A minibinder and its mutants against a PglD N-terminal domain-containing protein

The surface covered by the binder consisted of a short helical stretch and a series of neighbouring loops, with charged, polar and hydrophobic side chains. It belonged to a PglD N-terminal domain-containing protein from Eubacteriales.

Target sequence, possibly a single domain: MRLGIYGTGGSGREVFDMIEMNPSLKKCWDEIIFIDDTKQEGTFMQCRMMPLVSLCHNIKKDDIKVVIAVGEPTVRKKLYDRVAENGLGLATIIHPLAQVSGSAKIGEGVVIQEHVTISSDAVLEDNVFINGKTIIGHDVHIGMHCQISSFSIVAGYTQVGEETYIGVSSSIRDHIVVGHNVIVSMGAVVMKDVRDNKVVMGNPAREIAENSGSVFK

Starting minibinder, 69 residues: MEPYDPYTEEEVERLARGEKVIRPALPPGLSRLERRRARRARMAALRRARERGAPPEVIREARRALYDR

Co-folded model of the target and the binder:
Amino acid sequence: MRLGIYGTGGSGREVFDMIEMNPSLKKCWDEIIFIDDTKQEGTFMQCRMMPLVSLCHNIKKDDIKVVIAVGEPTVRKKLYDRVAENGLGLATIIHPLAQVSGSAKIGEGVVIQEHVTISSDAVLEDNVFINGKTIIGHDVHIGMHCQISSFSIVAGYTQVGEETYIGVSSSIRDHIVVGHNVIVSMGAVVMKDVRDNKVVMGNPAREIAENSGSVFK
Amino acid sequence: MEPYDPYTEEEVERLARGEKVIRPALPPGLSRLERRRARRARMAALRRARERGAPPEVIREARRALYDR
Repeated sequence: MRLGIYGTGGSGREVFDMIEMNPSLKKCWDEIIFIDDTKQEGTFMQCRMMPLVSLCHNIKKDDIKVVIAVGEPTVRKKLYDRVAENGLGLATIIHPLAQVSGSAKIGEGVVIQEHVTISSDAVLEDNVFINGKTIIGHDVHIGMHCQISSFSIVAGYTQVGEETYIGVSSSIRDHIVVGHNVIVSMGAVVMKDVRDNKVVMGNPAREIAENSGSVFK
Repeated sequence: MEPYDPYTEEEVERLARGEKVIRPALPPGLSRLERRRARRARMAALRRARERGAPPEVIREARRALYDR
């Protein structure tokens, strides 16, 4: 089985290093291929690199699984949709130093980095990316395409909507709803529900803007 | 193409009133595309139910059932 890493930026290099540095992960994959639709076919980190179209021409769909390795949730969704449209499978990659409860439910294309805790009865939907040292509390539900940055805490029973970005070192209260397409700015302490399409910042976090996508530029 | 076994609008209203309406897990024989369409349709219905006042715990339980396989 081959692994396609979709993205050649920082997240792509992080996923590659995660696999190469951990023998239990490395042995799962006969070859790593990077996927980037914006670059000419070639070599990246001593692996083959090609656009998705070329990959679908050269590799049988049953011989490869893909992982989305970009940080922006809207882009994660776009690439996820392309993978689905081409009938390709998604890989879930869990660092051996992560602690994942047996009662948790984990979707396809999920990345869980080192020292992450996924507590009892939590649900991570497809294409969720969780950076290292983050804690997902019991009965938490993380929607599709979310990016949860390092050192974050999502406390128990909280629900996070699709395409939401949770910044480094954020703390999110228990029993609340963080909406769809939200940005929780780094270091925020979220004490109340957050409406869809908002940017929140501070301690306690307050709405400071609409999320129009410009925050990632 | 119609999604596999979606929530009906009557069921969305039942969820909105706080009734537990849980669809069974998607069967393993669905293609990847069919599975994604069905999941998306169910999630959209659950979002509508939430907007109409469904309790958060009712929505969470229904969303969890999509991943019970």

All structures and outcomes here were computed predictions, and none was checked by experiment. Each mutant was made from the best design so far, called the reference, and compared with it. The first reference was the starting design, which could not be placed reliably on the target. Residues named below with numbers up to 69 belong to the binder, and those with higher numbers to the target.

1. The R32P mutant, modelled with the target, appeared to be a stronger binder. It took up a defined position, although P32, in helix 2, only grazed the target's E108. Direct contact did not explain the gain; proline may have helped by restricting the backbone. This mutant became the reference.

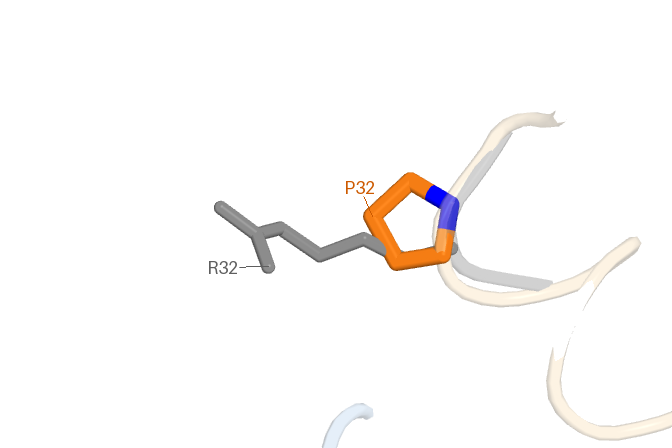
R32P, with the old binder laid onto the new pose and no target residue near enough to draw; close-ups show old side chains in gray, new ones in orange and target residues in blue. Throughout, dashed lines are the polar contacts of just the one model drawn; the description keeps to bonds found in a majority of the models.

2. When it came to R36K with R63I, predicted binding got worse. R36 in helix 2 had rested against the target's A84 and L90 and hydrogen-bonded to the L88 backbone, while R63 in helix 3 had formed salt bridges with E125 and E162. The mutant had no reliable placement, and neither mutation could be blamed separately.

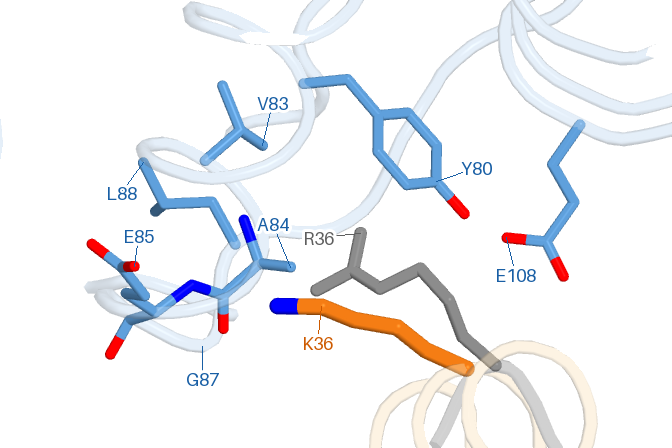
R36K laid onto the reference pose, near target residues including A84, L88 and E108.

3. With M43Y, the binder was predicted to hold the target about as firmly. M43 in helix 2 had lain against the target's E125 and M144. Tyrosine kept those contacts, reached E162 and hydrogen-bonded to E125, while other helix 2 contacts came and went. The additions brought no clear benefit, so methionine stayed.

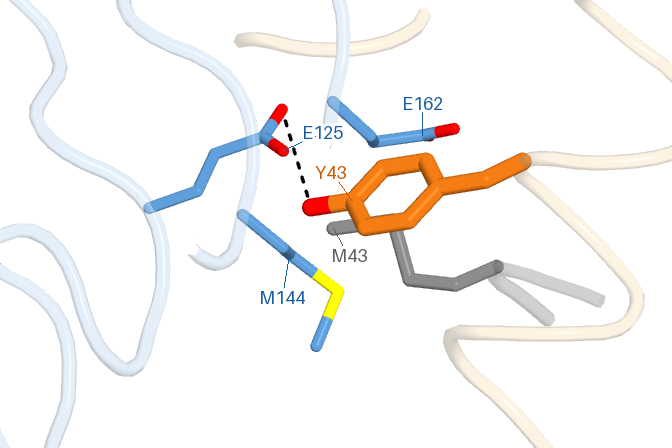
M43Y beside the target's E125, M144 and E162.

4. The model indicated that Y67K with D68Y greatly weakened the interface. Y67 in helix 3 had nestled against the target's K105, G107, V123 and E125 and hydrogen-bonded to the side chain and backbone of D126. D68, in the following loop, had paired with K105. Losing the ring, the charge pair or both may explain why no dependable pose remained.

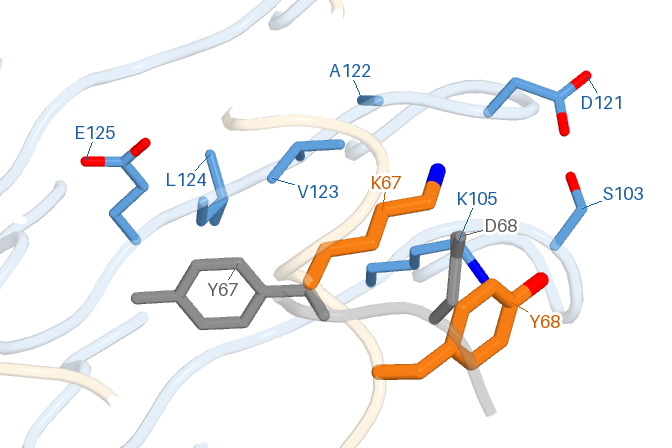
Y67K and D68Y laid onto the reference pose, near target residues including K105, V123 and E125.

5. Bearing R63H and Y67K, the binder was expected to bind far less strongly. It gave up both the arginine that paired with the target's E125 and E162 and the tyrosine that bonded to D126, and its position became uncertain. Helix 3 looked like an anchor, though the effects of these mutations could not be separated.

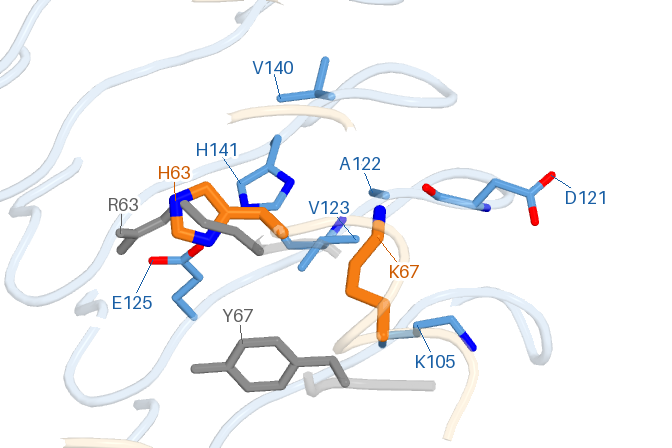
R63H and Y67K laid onto the reference pose, near target residues including K105, E125 and H141.

6. Computed binding after E57S was about the same. Both glutamate and serine at this helix 3 position only brushed the target's Q159, so there was probably little to lose. The mutation was not kept.

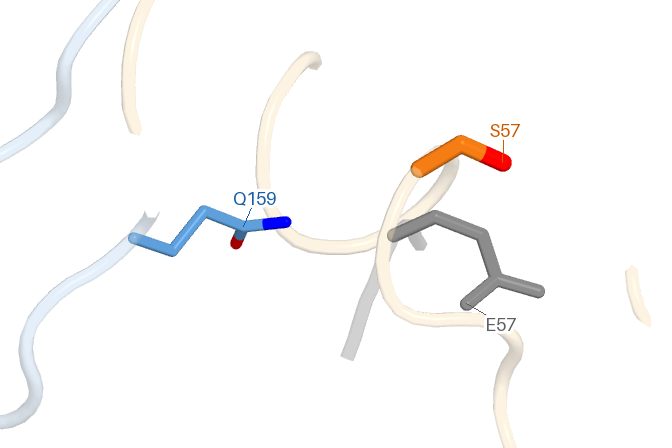
E57S beside the target's Q159.

7. Modelled in the complex, the R39L mutant seemed a far stronger binder. R39 in helix 2 had formed salt bridges with the target's E108 and D126, whereas leucine scarcely reached Y80 and D126. Nearby, P32 settled against G87 and L88, and R35 against E108, while L33, R36 and R40 gave up contacts. Leucine may have let the helix seat better, outweighing the lost charge pairs. The reference now carried R32P and R39L.

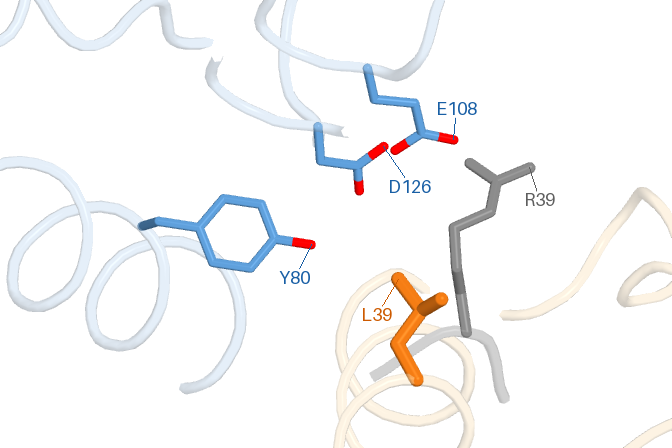
R39L among the target's Y80, E108 and D126.

8. As for R36Q with Y67H, modelled binding got far worse. In this reference, R36 had lain along the target's Y80, D81 and A84 and paired with D81, while Y67 still bonded to D126. The mutant found no convincing pose. Histidine may have been too short to stand in for tyrosine, but R36Q could also have contributed.

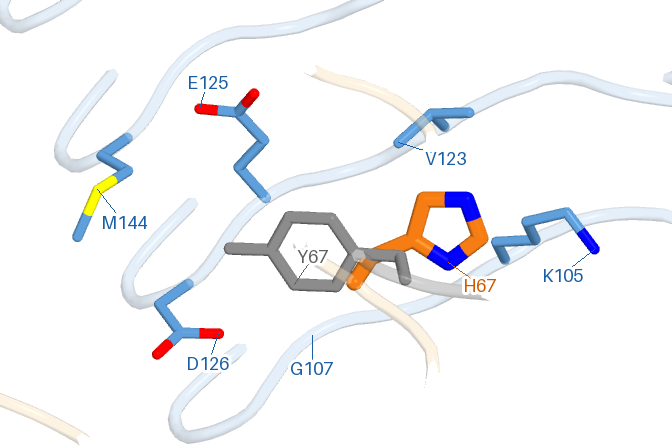
Y67H laid onto the reference pose, near target residues including K105, V123, E125 and D126.

9. With R35H and R60D, the binder was predicted to grip the target less firmly. R35 in helix 2 had formed salt bridges with the target's E108 and D126, which histidine hardly reached. R60 in helix 3 had leaned on H141 and Q159; aspartate stayed against Q159 and hydrogen-bonded to H141. Both mutations removed positive charge facing an acidic surface, a plausible cost.

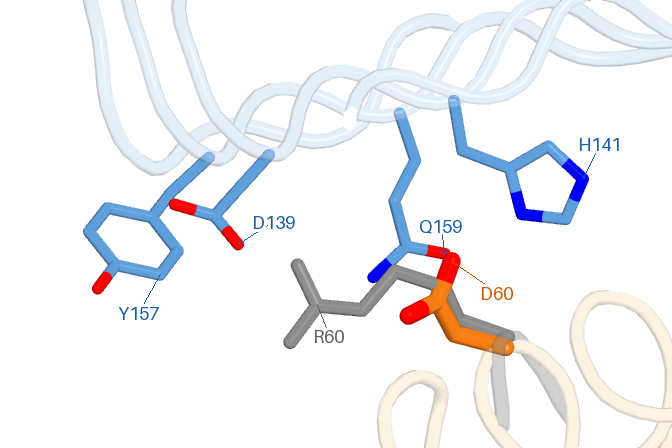
R60D near the target's D139, H141, Y157 and Q159.

10. According to the model, R63F weakened the interface severely. The ring lay against the target's E125 and H141 but could not replace arginine's salt bridges to E125 and E162. Contacts of the binder's R60, R64 and Y67 also shifted. A bulky, uncharged group seemed poorly suited to these glutamates.

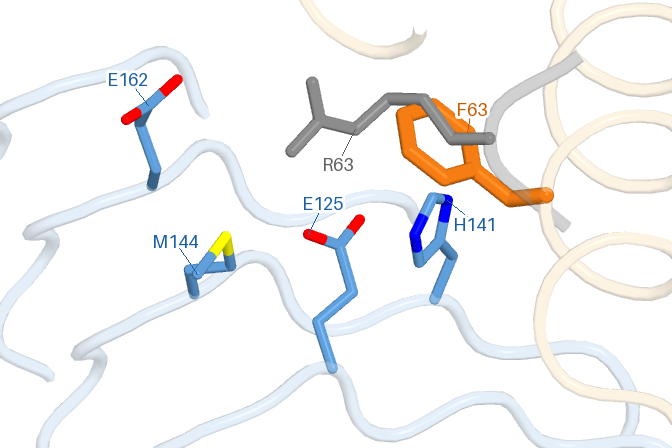
R63F among the target's E125, H141, M144 and E162.

11. Carrying R47Y, the binder was expected to bind less strongly. R47 in helix 2 had formed a salt bridge with the target's E162, while tyrosine merely skimmed H180 and D196. The missing charge pair was the likeliest cause.

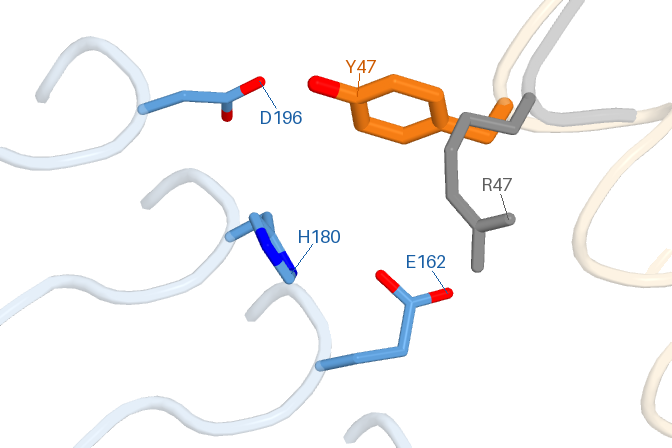
R47Y with the target's E162, H180 and D196.

12. Predicted binding after R63G was weaker. Glycine lost the salt bridges to the target's E125 and E162 and made only marginal contact with H141, although the binder's L39 gained contact with M144. The penalty was smaller than for phenylalanine, suggesting that losing the charge hurt and that an ill-fitting ring hurt further.

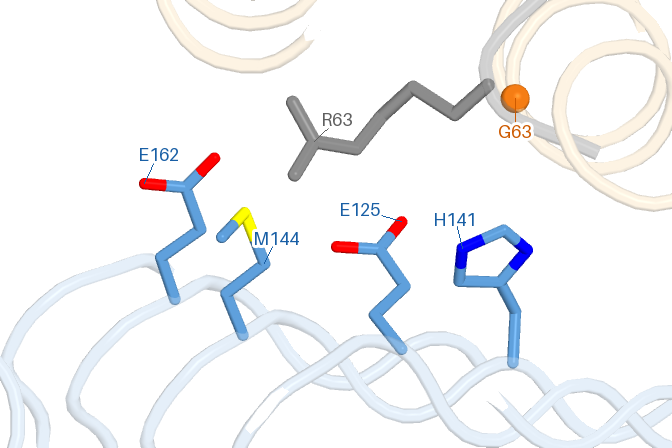
R63G near the target's E125, H141, M144 and E162.

13. The R35H mutant, modelled on the target, looked like a weaker binder. Histidine again lost the salt bridges to the target's E108 and D126, and the binder's R36 traded its pairing with D81 for a bond to the L88 backbone. R35H was thus harmful without R60D, probably because histidine is shorter than arginine and mostly neutral.

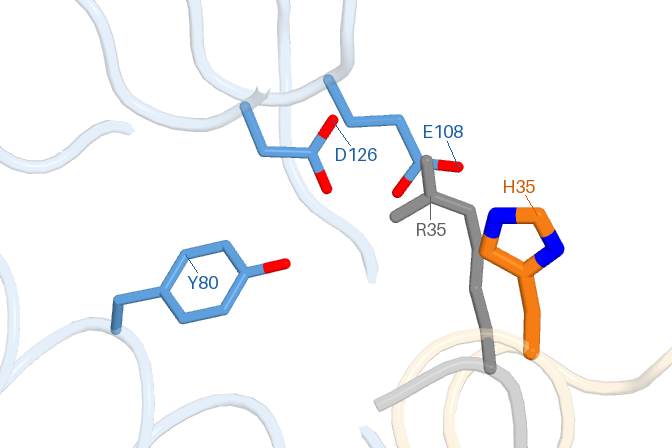
R35H beside the target's Y80, E108 and D126.

14. In the case of R36H with R50A, predicted binding got better. H36 kept arginine's contact with the target's A84 but not those with Y80 and D81. A50, also in helix 2, lost a salt bridge to D196 and made no lasting contact. Elsewhere L39 came against M144, and the P56 backbone lost its hydrogen bond to Q159. These changes, mostly losses, did not explain the gain, and neither mutation could take sole credit. Both joined the reference.

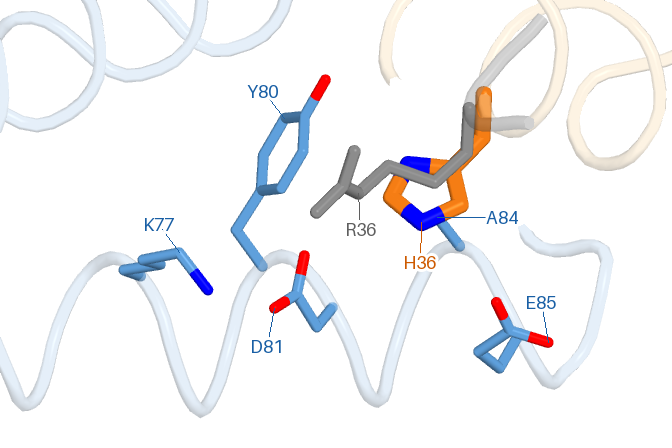
R36H near the target's K77, Y80, D81, A84 and E85.

15. With P56Y and R63W, the binder held the target far less firmly in the model. P56 in helix 3 had only grazed the target's Q159 and V177, whereas R63 had paired with E125 and E162. The mutant could not be positioned with confidence. This fitted the result for phenylalanine at 63, though P56Y may have added to the damage.

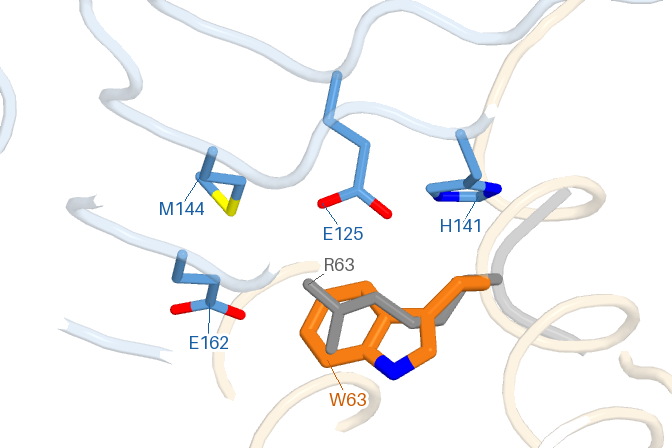
R63W laid onto the reference pose, among the target's E125, H141, M144 and E162.

16. The prediction was that L33F with R40N greatly weakened the interface. In helix 2, F33 lay against the target's E85 as leucine had, but N40 lost arginine's salt bridge to that residue. In helix 3, R60 lost its packing against H141, and R64 its pairing with D121. The lost charge at 40 was a plausible cause, but the larger side chain at 33 could not be excluded.

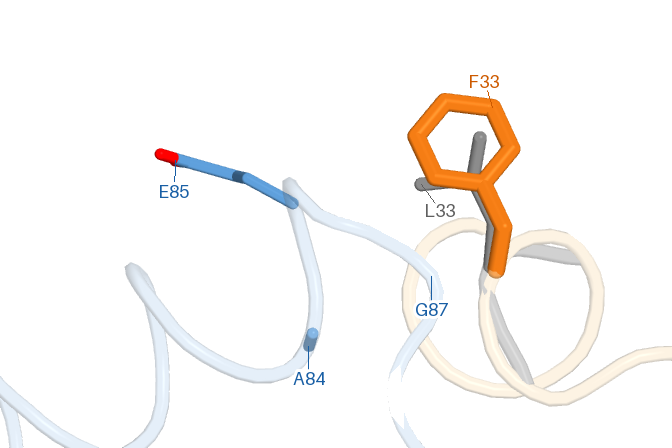
L33F beside the target's A84, E85 and G87.

The best design carried R32P, R36H, R39L and R50A. It had a confidently modelled interface and was predicted to bind far better than the start.

Its sequence: MEPYDPYTEEEVERLARGEKVIRPALPPGLSPLERHRALRARMAALRRAAERGAPPEVIREARRALYDR

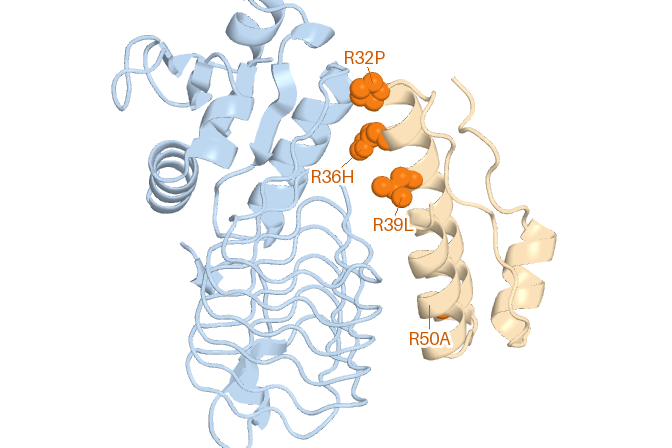
The whole complex, with the target pale blue, the binder pale orange and the side chains changed by R32P, R36H, R39L and R50A as orange spheres.

Overall, the predictions favored a binder that presented arginines from helices 2 and 3 to the target's acidic loops. Single mutations supported R35 facing E108 and D126, R47 facing E162, and R63 facing E125 and E162. Tyrosine at 67, with its ring against the loops and its hydrogen bonds to D126, also appeared important, as did R40 opposite E85, though both were changed only alongside other residues. R60 against H141 and Q159, and the untested R64 against D121, extended the helix 3 contact.

Positive charge was not favored everywhere. The predictions preferred proline at 32, beside the target's L88 and G89, and leucine at 39, beside M144, and they favored H36 and A50 as a pair. Position 43 tolerated tyrosine, and 57 serine. The changes to avoid were those that stripped arginine from 35, 47 or 63, above all an aromatic ring at 63, and probably those that replaced the tyrosine at 67.